# Tuning a nanobody against a STAS domain

The target was a STAS domain-containing protein from Gemmatimonadota.

Target sequence: MSSIAVVEAPVPSLVAPFRLTSDHRLDFRRASLEALAAAAQAGEPAVSIDLTRTIELDASGLGVLVLLQKRARERGLRTRLVNPARAVREMLQLTRLDSLFELVTLE

Starting nanobody, numbered sequentially along the chain: QVQLVESGGGLVQPGGSLRLSCAASRSLLGAILVGWYRQAPGKERESVASHNAFDITRYADSVKGRFTISRDNAKNTVYLQMNSLKPEDTAVYYCTTVYEGGKKISWGQGTQVTVSS

Modelled complex:
């Protein structure tokens, strides 16, 4: 395991859709909570959401990420967002939510 | 495009209180963040208080416990209650919003707060 990136880099817990918006909210919420449960059972320090292919995030999608973070914190896990695009990072900054997440860029 | 109009600023003695109001030209139900910034002479603007659409409230450490942000969605108004005011709170206070779909912070014109003996 390389120490160049955070050790959690090899496998994300869940790959997010291209558009993390209201149309995908319920499906993504279910998948995110399942990914959290699996990460917790595996003893992982974080639940990781791969945003590499995510090009759009609205308030609905952001609400799922906030819910996931709250649930993860209750179980002692961090919430990691992998490869967030500029638009996603800007939304997090504009809503003052960026400090709730571990933002990771991988190659 | 939203217009934000602040009021309630003025001159107050140390230890006093002021309540700032901000009238918004659009429904606050569409805002993903409402907040207050301030800028003292010769200093950069700083966030004072914010409340986002997910019910998360943040305050600058220097005002925590003394200032309270609130809103009245029916009146499209954001408030900042400022108690136990200190000379270092002297600044122009700006109401701010971010609306869903927006790419930037919208700013009001500002209202002067001066805390002086």
């Amino acid at each position: 395991m390389s120490s160049i990136a955070v050790v959690e880099a090899p496998v994300p817990s869940l790959v997010a859709p291209f558009r993390l918006t209201s149309d995908h909210r319920l499906d993504f919420r279910r998948a995110s909570l399942e990914a959290l449960a699996a990460a917790a059972q595996a003893g992982e320090p974080a639940v990781s959401i791969d945003l590499t292919r995510t090009i759009e995030l609205d308030a609905s999608g952001l609400g799922v990420l906030v819910l996931l973070q709250k649930r993860a914190r209750e179980r002692g896990l961090r919430t990691r967002l992998v490869n967030p695009a500029r638009a996603v990072r800007e939304m997090l900054q504009l809503t003052r939510l960026d400090s709730l997440f571990e933002l990771v860029t991988l190659e | 495009q939203v217009q934000l109009v602040e009021s309630g600023g003025g001159l107050v003695q140390p230890g006093g209180s002021l309540r700032l109001s901000c009238a918004a030209s659009r429904s606050l139900l569409g805002a993903i963040l409402v907040g207050w910034y301030r800028q003292a002479p010769g200093k950069e603007r700083e966030s004072v208080a914010s409340h986002n659409a997910f019910d998360i409230t943040r305050y600058a450490d220097s005002v925590k416990g003394r200032f309270t942000i609130s809103r009245d969605n029916a009146k499209n108004t954001v408030y900042l209650q400022m108690n136990s005011l200190k000379p270092e709170d002297t600044a122009v206070y700006y109401c701010t919003t971010v609306y869903e779909g927006g790419k930037k912070i919208s700013w009001g014109q500002g209202t002067q707060v001066t805390v002086s003996s």

All structures and binding outcomes here are predictions from modeled interfaces, not measurements.

## CDR3 and the target's Q93 and L94

The first variant, I105->R in the binder's CDR3 loop, was predicted to boost binding over the starting design. The isoleucine had only grazed target L94, whereas the longer arginine donated a hydrogen bond to the backbone of target Q93. That new link may have outweighed the loss of a hydrogen bond between binder E100 and the backbone of target A59. This variant became the template, the best design so far and the basis for the next mutations and comparisons.

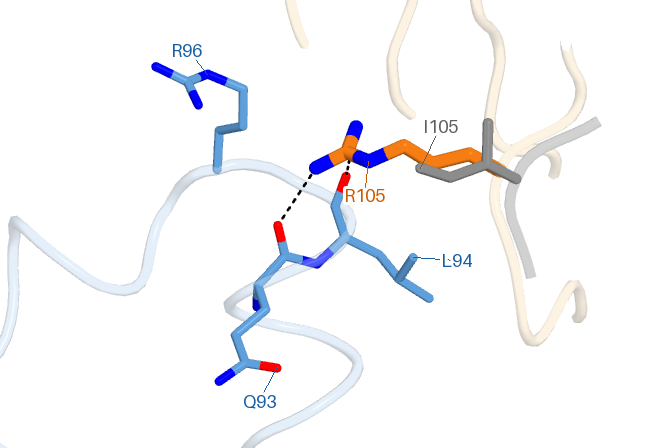
The I105->R mutation, with the old side chain in gray, the new one in orange, and target Q93, L94 and R96 in blue. Throughout, dashed lines are the polar contacts of just the one model drawn; a bond that most other predictions lack is treated as absent in the text.

V98->I, also in CDR3, was predicted to diminish binding sharply. The valine had rested against target L94, and with isoleucine the nanobody could not be placed reliably on the target. Isoleucine is just one carbon larger, which suggested that this spot had little room to spare.

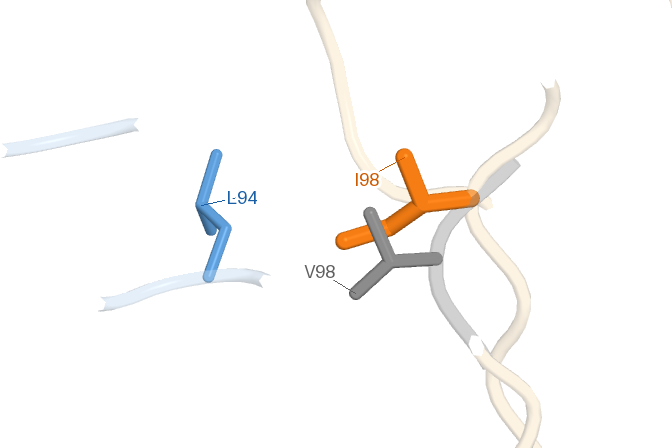
Binder V98->I beside target L94.

## CDR2 and the target's R96 loop

In CDR2, R58->D left predicted binding essentially unchanged. The binder's arginine had leaned on target R96 and made hydrogen bonds to that residue's backbone and to target S99, at the price of holding positive charges close together. Aspartate replaced all of this with a salt bridge to R96. The better charge match may simply have balanced the lost contacts, and the template stayed as it was.

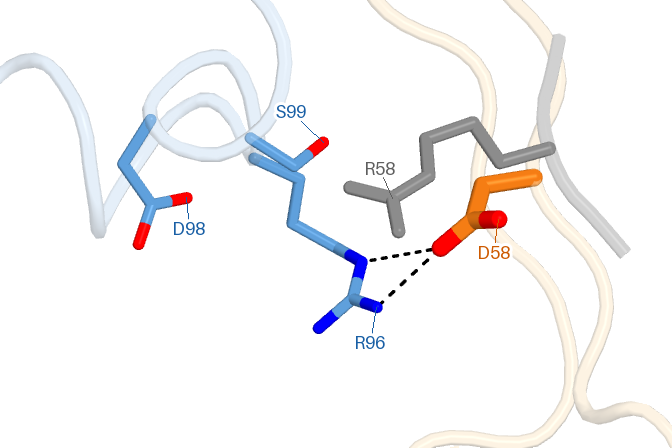
Binder R58->D with target R96, D98 and S99.

Combining those mutations as R58->D + V98->I greatly diminished predicted binding. The aspartate again formed its salt bridge, and the isoleucine lay against target L94 as valine had. Elsewhere, however, binder S50 lost its hydrogen bond to target R96, binder E100 no longer packed against target A59, and binder R105 let go of the target's Q93 backbone. The single mutations pointed to the isoleucine as the likely cause, perhaps because its extra bulk shifted the surrounding interface.

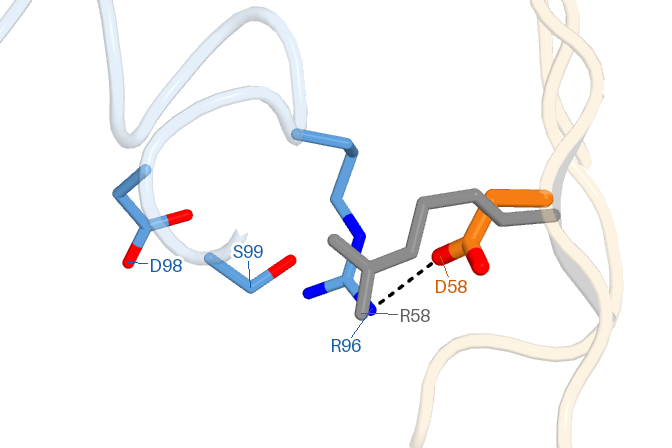
The R58->D mutation of this pair, with target R96, D98 and S99.

A different pairing, R58->D + G101->S, was predicted to boost binding. The aspartate made the same salt bridge to target R96, while CDR3 position 101 had no lasting contact with the target as either glycine or serine. Next door, binder E100 gained packing against target D58 and recovered its hydrogen bond to the target's A59 backbone, although binder S50 lost its bond to R96.

Because R58->D alone had been neutral, the serine probably contributed, perhaps by restricting a flexible loop. It was never tried alone, so its effect may have depended on the aspartate. Both mutations joined R105 in the template.

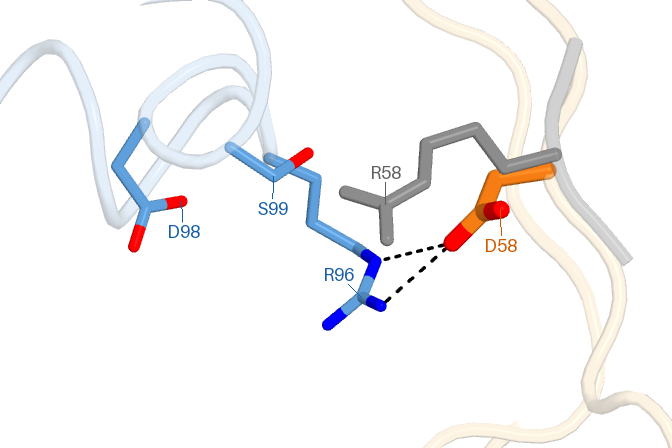
Binder R58->D in this variant, shown with target R96, D98 and S99.

## The surface around the target's A59 and M91

With E100->F in CDR3, predicted binding fell steeply. The glutamate had sat against target D58 and A59 and hydrogen-bonded to the A59 backbone, despite sharing a negative charge with that aspartate. Phenylalanine removed the repulsion and touched target D58 and M91, but gave up the A59 contacts. Those apparently mattered more than relief from the like charge, or else the rigid ring fitted poorly.

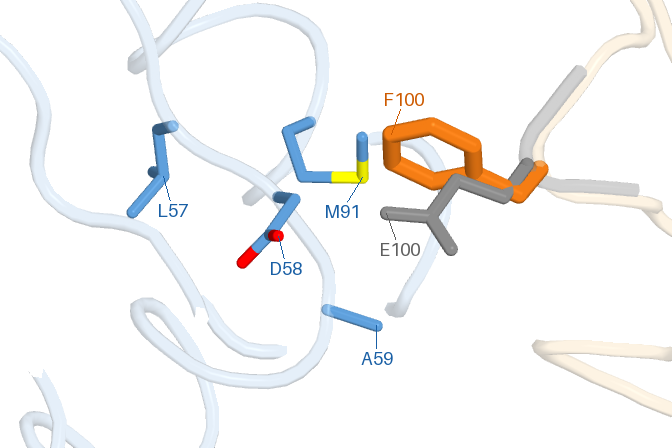
Binder E100->F among target L57, D58, A59 and M91.

The CDR1 mutation I32->N was predicted to diminish binding severely. The isoleucine had nestled against target M91 and T95, and the asparagine variant gave no dependable model of the complex. A polar amide was plausibly a poor substitute for a hydrocarbon beside methionine and the methyl group of threonine.

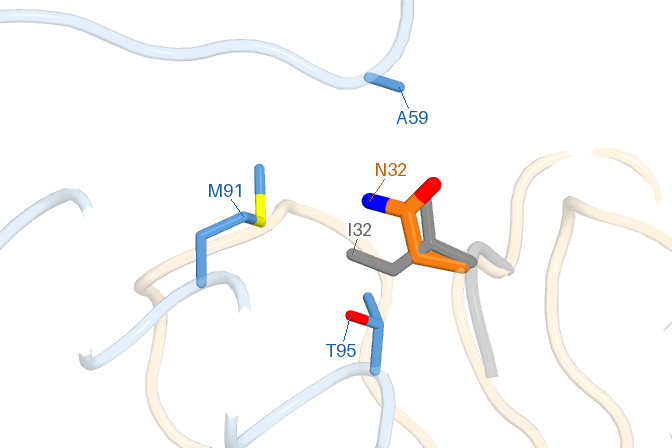
Binder I32->N, laid onto the template's pose, with target A59, M91 and T95.

Histidine at the same position, I32->H, also brought a large drop in predicted binding. Again the binding arrangement was too uncertain to show what replaced the packing against target M91 and T95. Histidine and asparagine differ in size but both end in flat, polar groups, so the position seemed to prefer an aliphatic side chain.

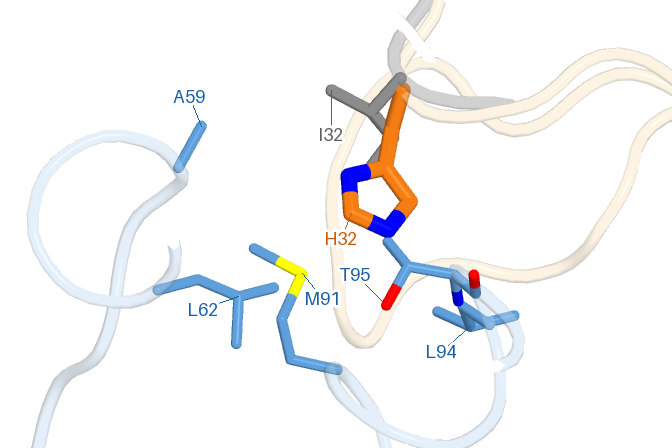
Binder I32->H, overlaid on the template's pose, with target A59, L62, M91, L94 and T95.

Back in CDR3, E100->G was predicted to diminish binding heavily. Glycine kept none of the glutamate's contacts with target D58 and A59 and merely brushed target M91. Removing the negative charge had now fared badly with both a large residue and a tiny one, which suggested that the glutamate's reach and hydrogen bonding were worth its electrostatic cost. Glycine may also have loosened the loop.

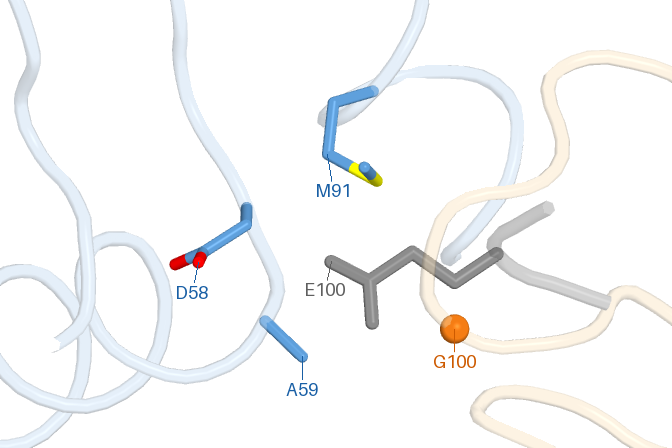
Binder E100->G next to target D58, A59 and M91.

## The CDR3 edge along the target's L94

V98->I + R105->E strongly diminished predicted binding. The isoleucine still met target L94, while binder position 105 traded a backbone hydrogen bond, made to L94 in this template, for a salt bridge with target R96. Meanwhile binder E100 drew away from target D58 and lost its packing against A59. Since V98->I had been damaging by itself, the effect of the new glutamate could not be separated, but its salt bridge did not rescue the pair.

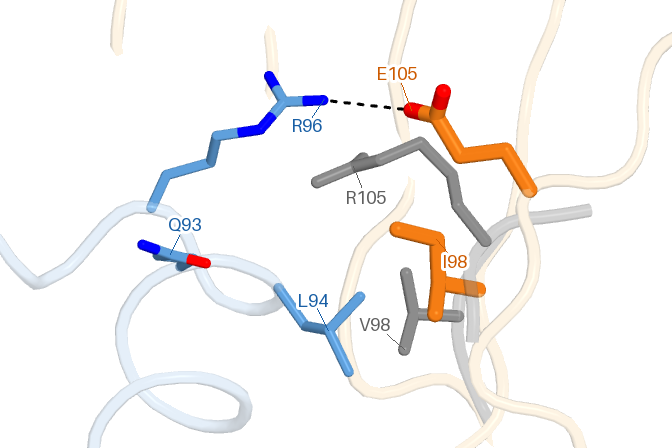
Binder V98->I + R105->E with target Q93, L94 and R96.

K104->V made no appreciable difference to predicted binding. The lysine had only skimmed target L94, and the valine made no persistent contact at all. A side chain so peripheral probably had little to give or lose, and the template kept its lysine.

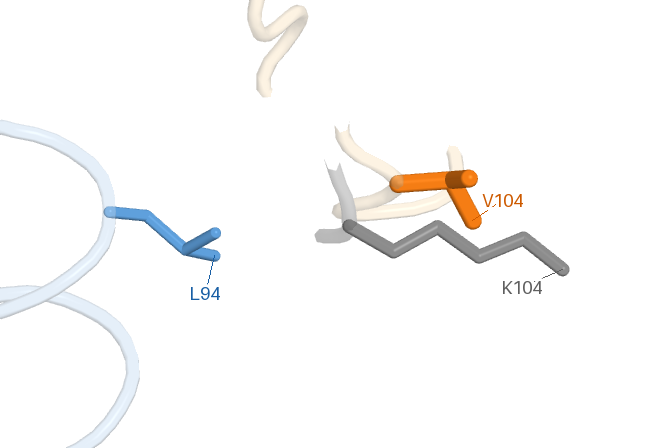
Binder K104->V near target L94.

## The hydrophobic patch around the target's L62

The double mutation F54->L + E100->K was predicted to diminish binding drastically. In the template, the ring of CDR2 residue F54 covered a nonpolar patch formed by target A59, L62, G63, V66 and L97, while binder E100 held the neighboring target D58 and A59. The variant had no trustworthy placement on the target. Leucine may have covered too little of the patch, and lysine, although opposite in charge to target D58, may have lost the glutamate's fit. Either mutation, or both, could have been responsible.

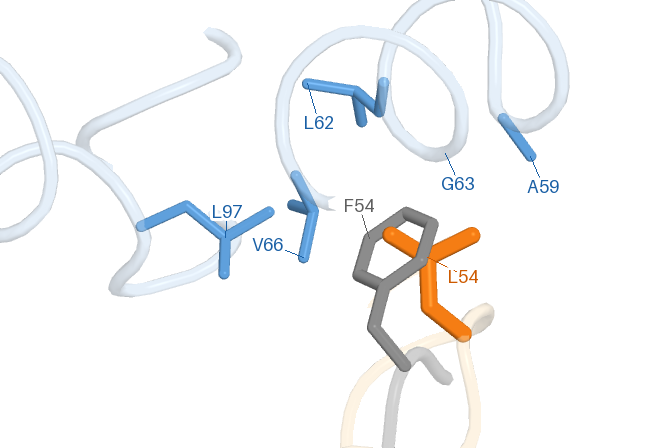
Binder F54->L with target A59, L62, G63, V66 and L97.

## The target's L94 to R96 stretch

R105->Y was predicted to boost binding. Tyrosine preserved the arginine's hydrogen bond to the backbone of target L94 and also packed against that leucine. Elsewhere, binder S50 regained its hydrogen bond to target R96, and binder F54 extended its contact to target T95. A nonpolar ring tipped with a hydroxyl seemed well suited to a site offering both a greasy side chain and an available backbone. This variant became the template.

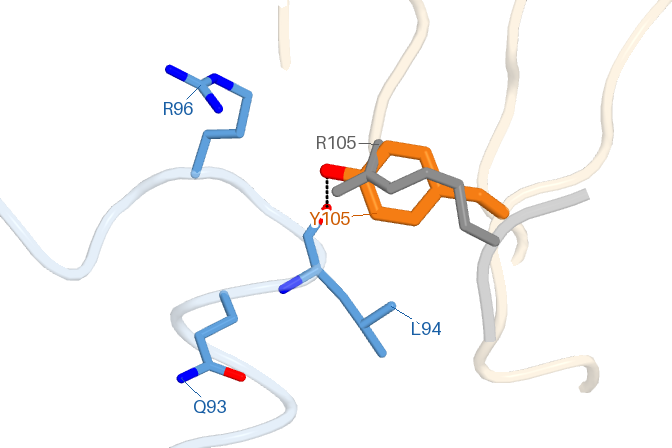
Binder R105->Y alongside target Q93, L94 and R96.

For N52->G + Y105->V, the prediction was greatly diminished binding. In CDR2, N52 had hydrogen-bonded to the backbone of target T95, right beside the tyrosine's hold on target L94. Neither glycine nor valine has a side chain that can hydrogen-bond, so both backbone links were probably lost. The complex could not be modeled with confidence, and the share due to each mutation remained unknown.

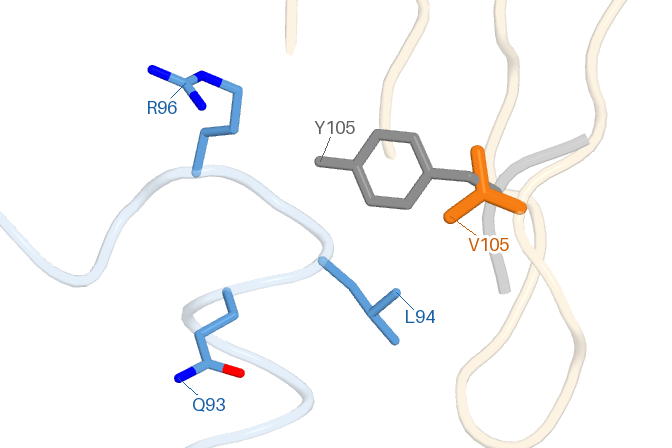
Binder Y105->V, laid onto the template's pose, with target Q93, L94 and R96.

Predicted binding also dropped far below the template's with I32->F + K103->V. Binder I32 had fitted against target M91 and T95, whereas binder K103 had made only glancing contact with target L94. No reliable complex emerged to show the new contacts. The earlier sensitivity of position 32 made the bulky phenylalanine the likelier culprit, though neither mutation was tested alone.

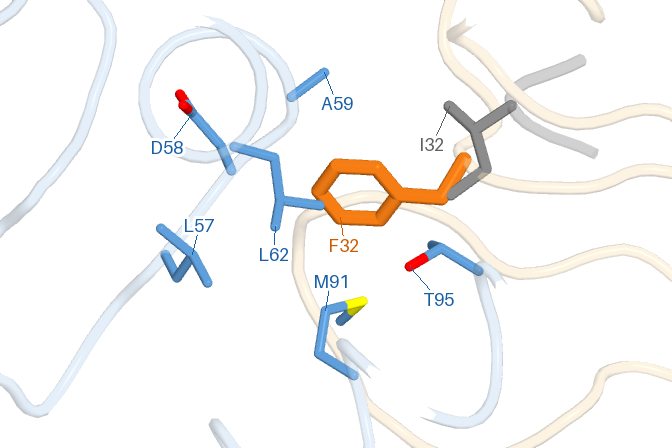
Binder I32->F with target L57, D58, A59, L62, M91 and T95.

Y105->L was predicted to diminish binding by a wide margin. Leucine lacked the tyrosine's backbone hydrogen bond and scarcely reached target L94. Binder S50 also lost its bond to target R96, binder F54 its contact with target T95, and binder E100 its packing against target A59. Like the starting isoleucine, leucine suggested that hydrophobicity was not enough here without length and a hydrogen bond donor.

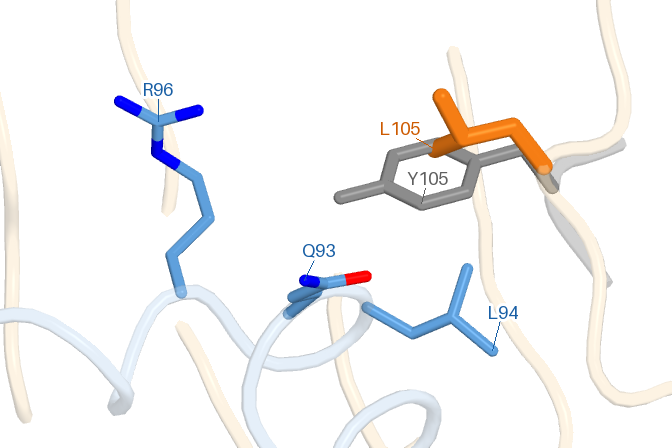
Binder Y105->L near target Q93, L94 and R96.

In the binder's CDR2, D58->W diminished predicted binding. Tryptophan lay against target R96 in place of the aspartate's salt bridge, and the hydrogen bond from binder S50 to R96 disappeared. Aromatic rings often pair well with arginine, but here that contact apparently did not repay the lost polar interactions.

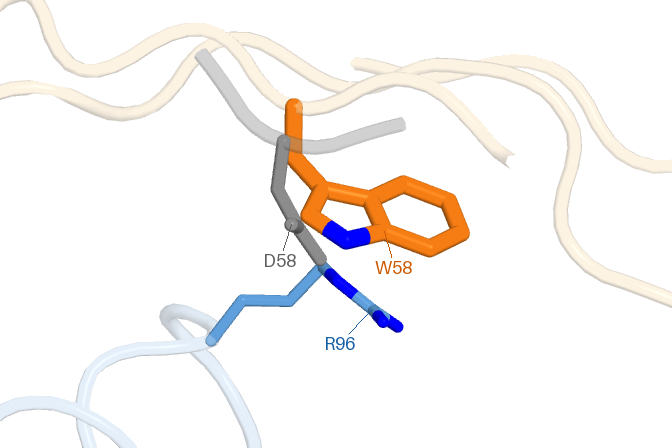
Binder D58->W beside target R96.

## What this target wants from a binder

The best design overall was the template produced by R105->Y. Relative to the start it carried R58->D + G101->S + I105->Y and was predicted to bind far better, although its modeled interface was only moderately confident.

Final nanobody: QVQLVESGGGLVQPGGSLRLSCAASRSLLGAILVGWYRQAPGKERESVASHNAFDITDYADSVKGRFTISRDNAKNTVYLQMNSLKPEDTAVYYCTTVYESGKKYSWGQGTQVTVSS

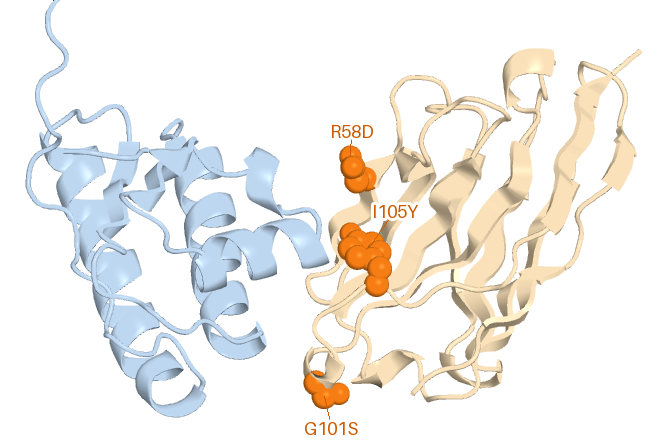
The whole final complex, with the target in pale blue, the binder in pale orange, and side chains that differ from the start as orange spheres.

The predictions favored closely fitted nonpolar contacts. Binder F54 spread its aromatic ring over the patch around target L62 and V66, binder I32 met target M91 and T95, binder L33 lay along target T95 and R96, and the compact binder V98 touched target L94. Of these, L33 was never varied, and F54 was changed only in a pair.

Around that core, the predictions favored hydrogen bonds to the target's backbone: binder N52 to T95, binder E100 to A59, and binder Y105 to L94. Position 105 did best with a long side chain that could both donate a hydrogen bond and pack. Target R96 was held by binder S50 and D58, though the aspartate came out ahead of arginine only when paired with serine at binder position 101.

The changes to avoid in the binder, according to these predictions, were polar residues at 32, extra bulk at 98, aliphatic residues at 105, tryptophan at 58, and trading away E100 merely to relieve a like charge. Across the series, shape and backbone hydrogen bonding were better guides to predicted binding than charge matching alone.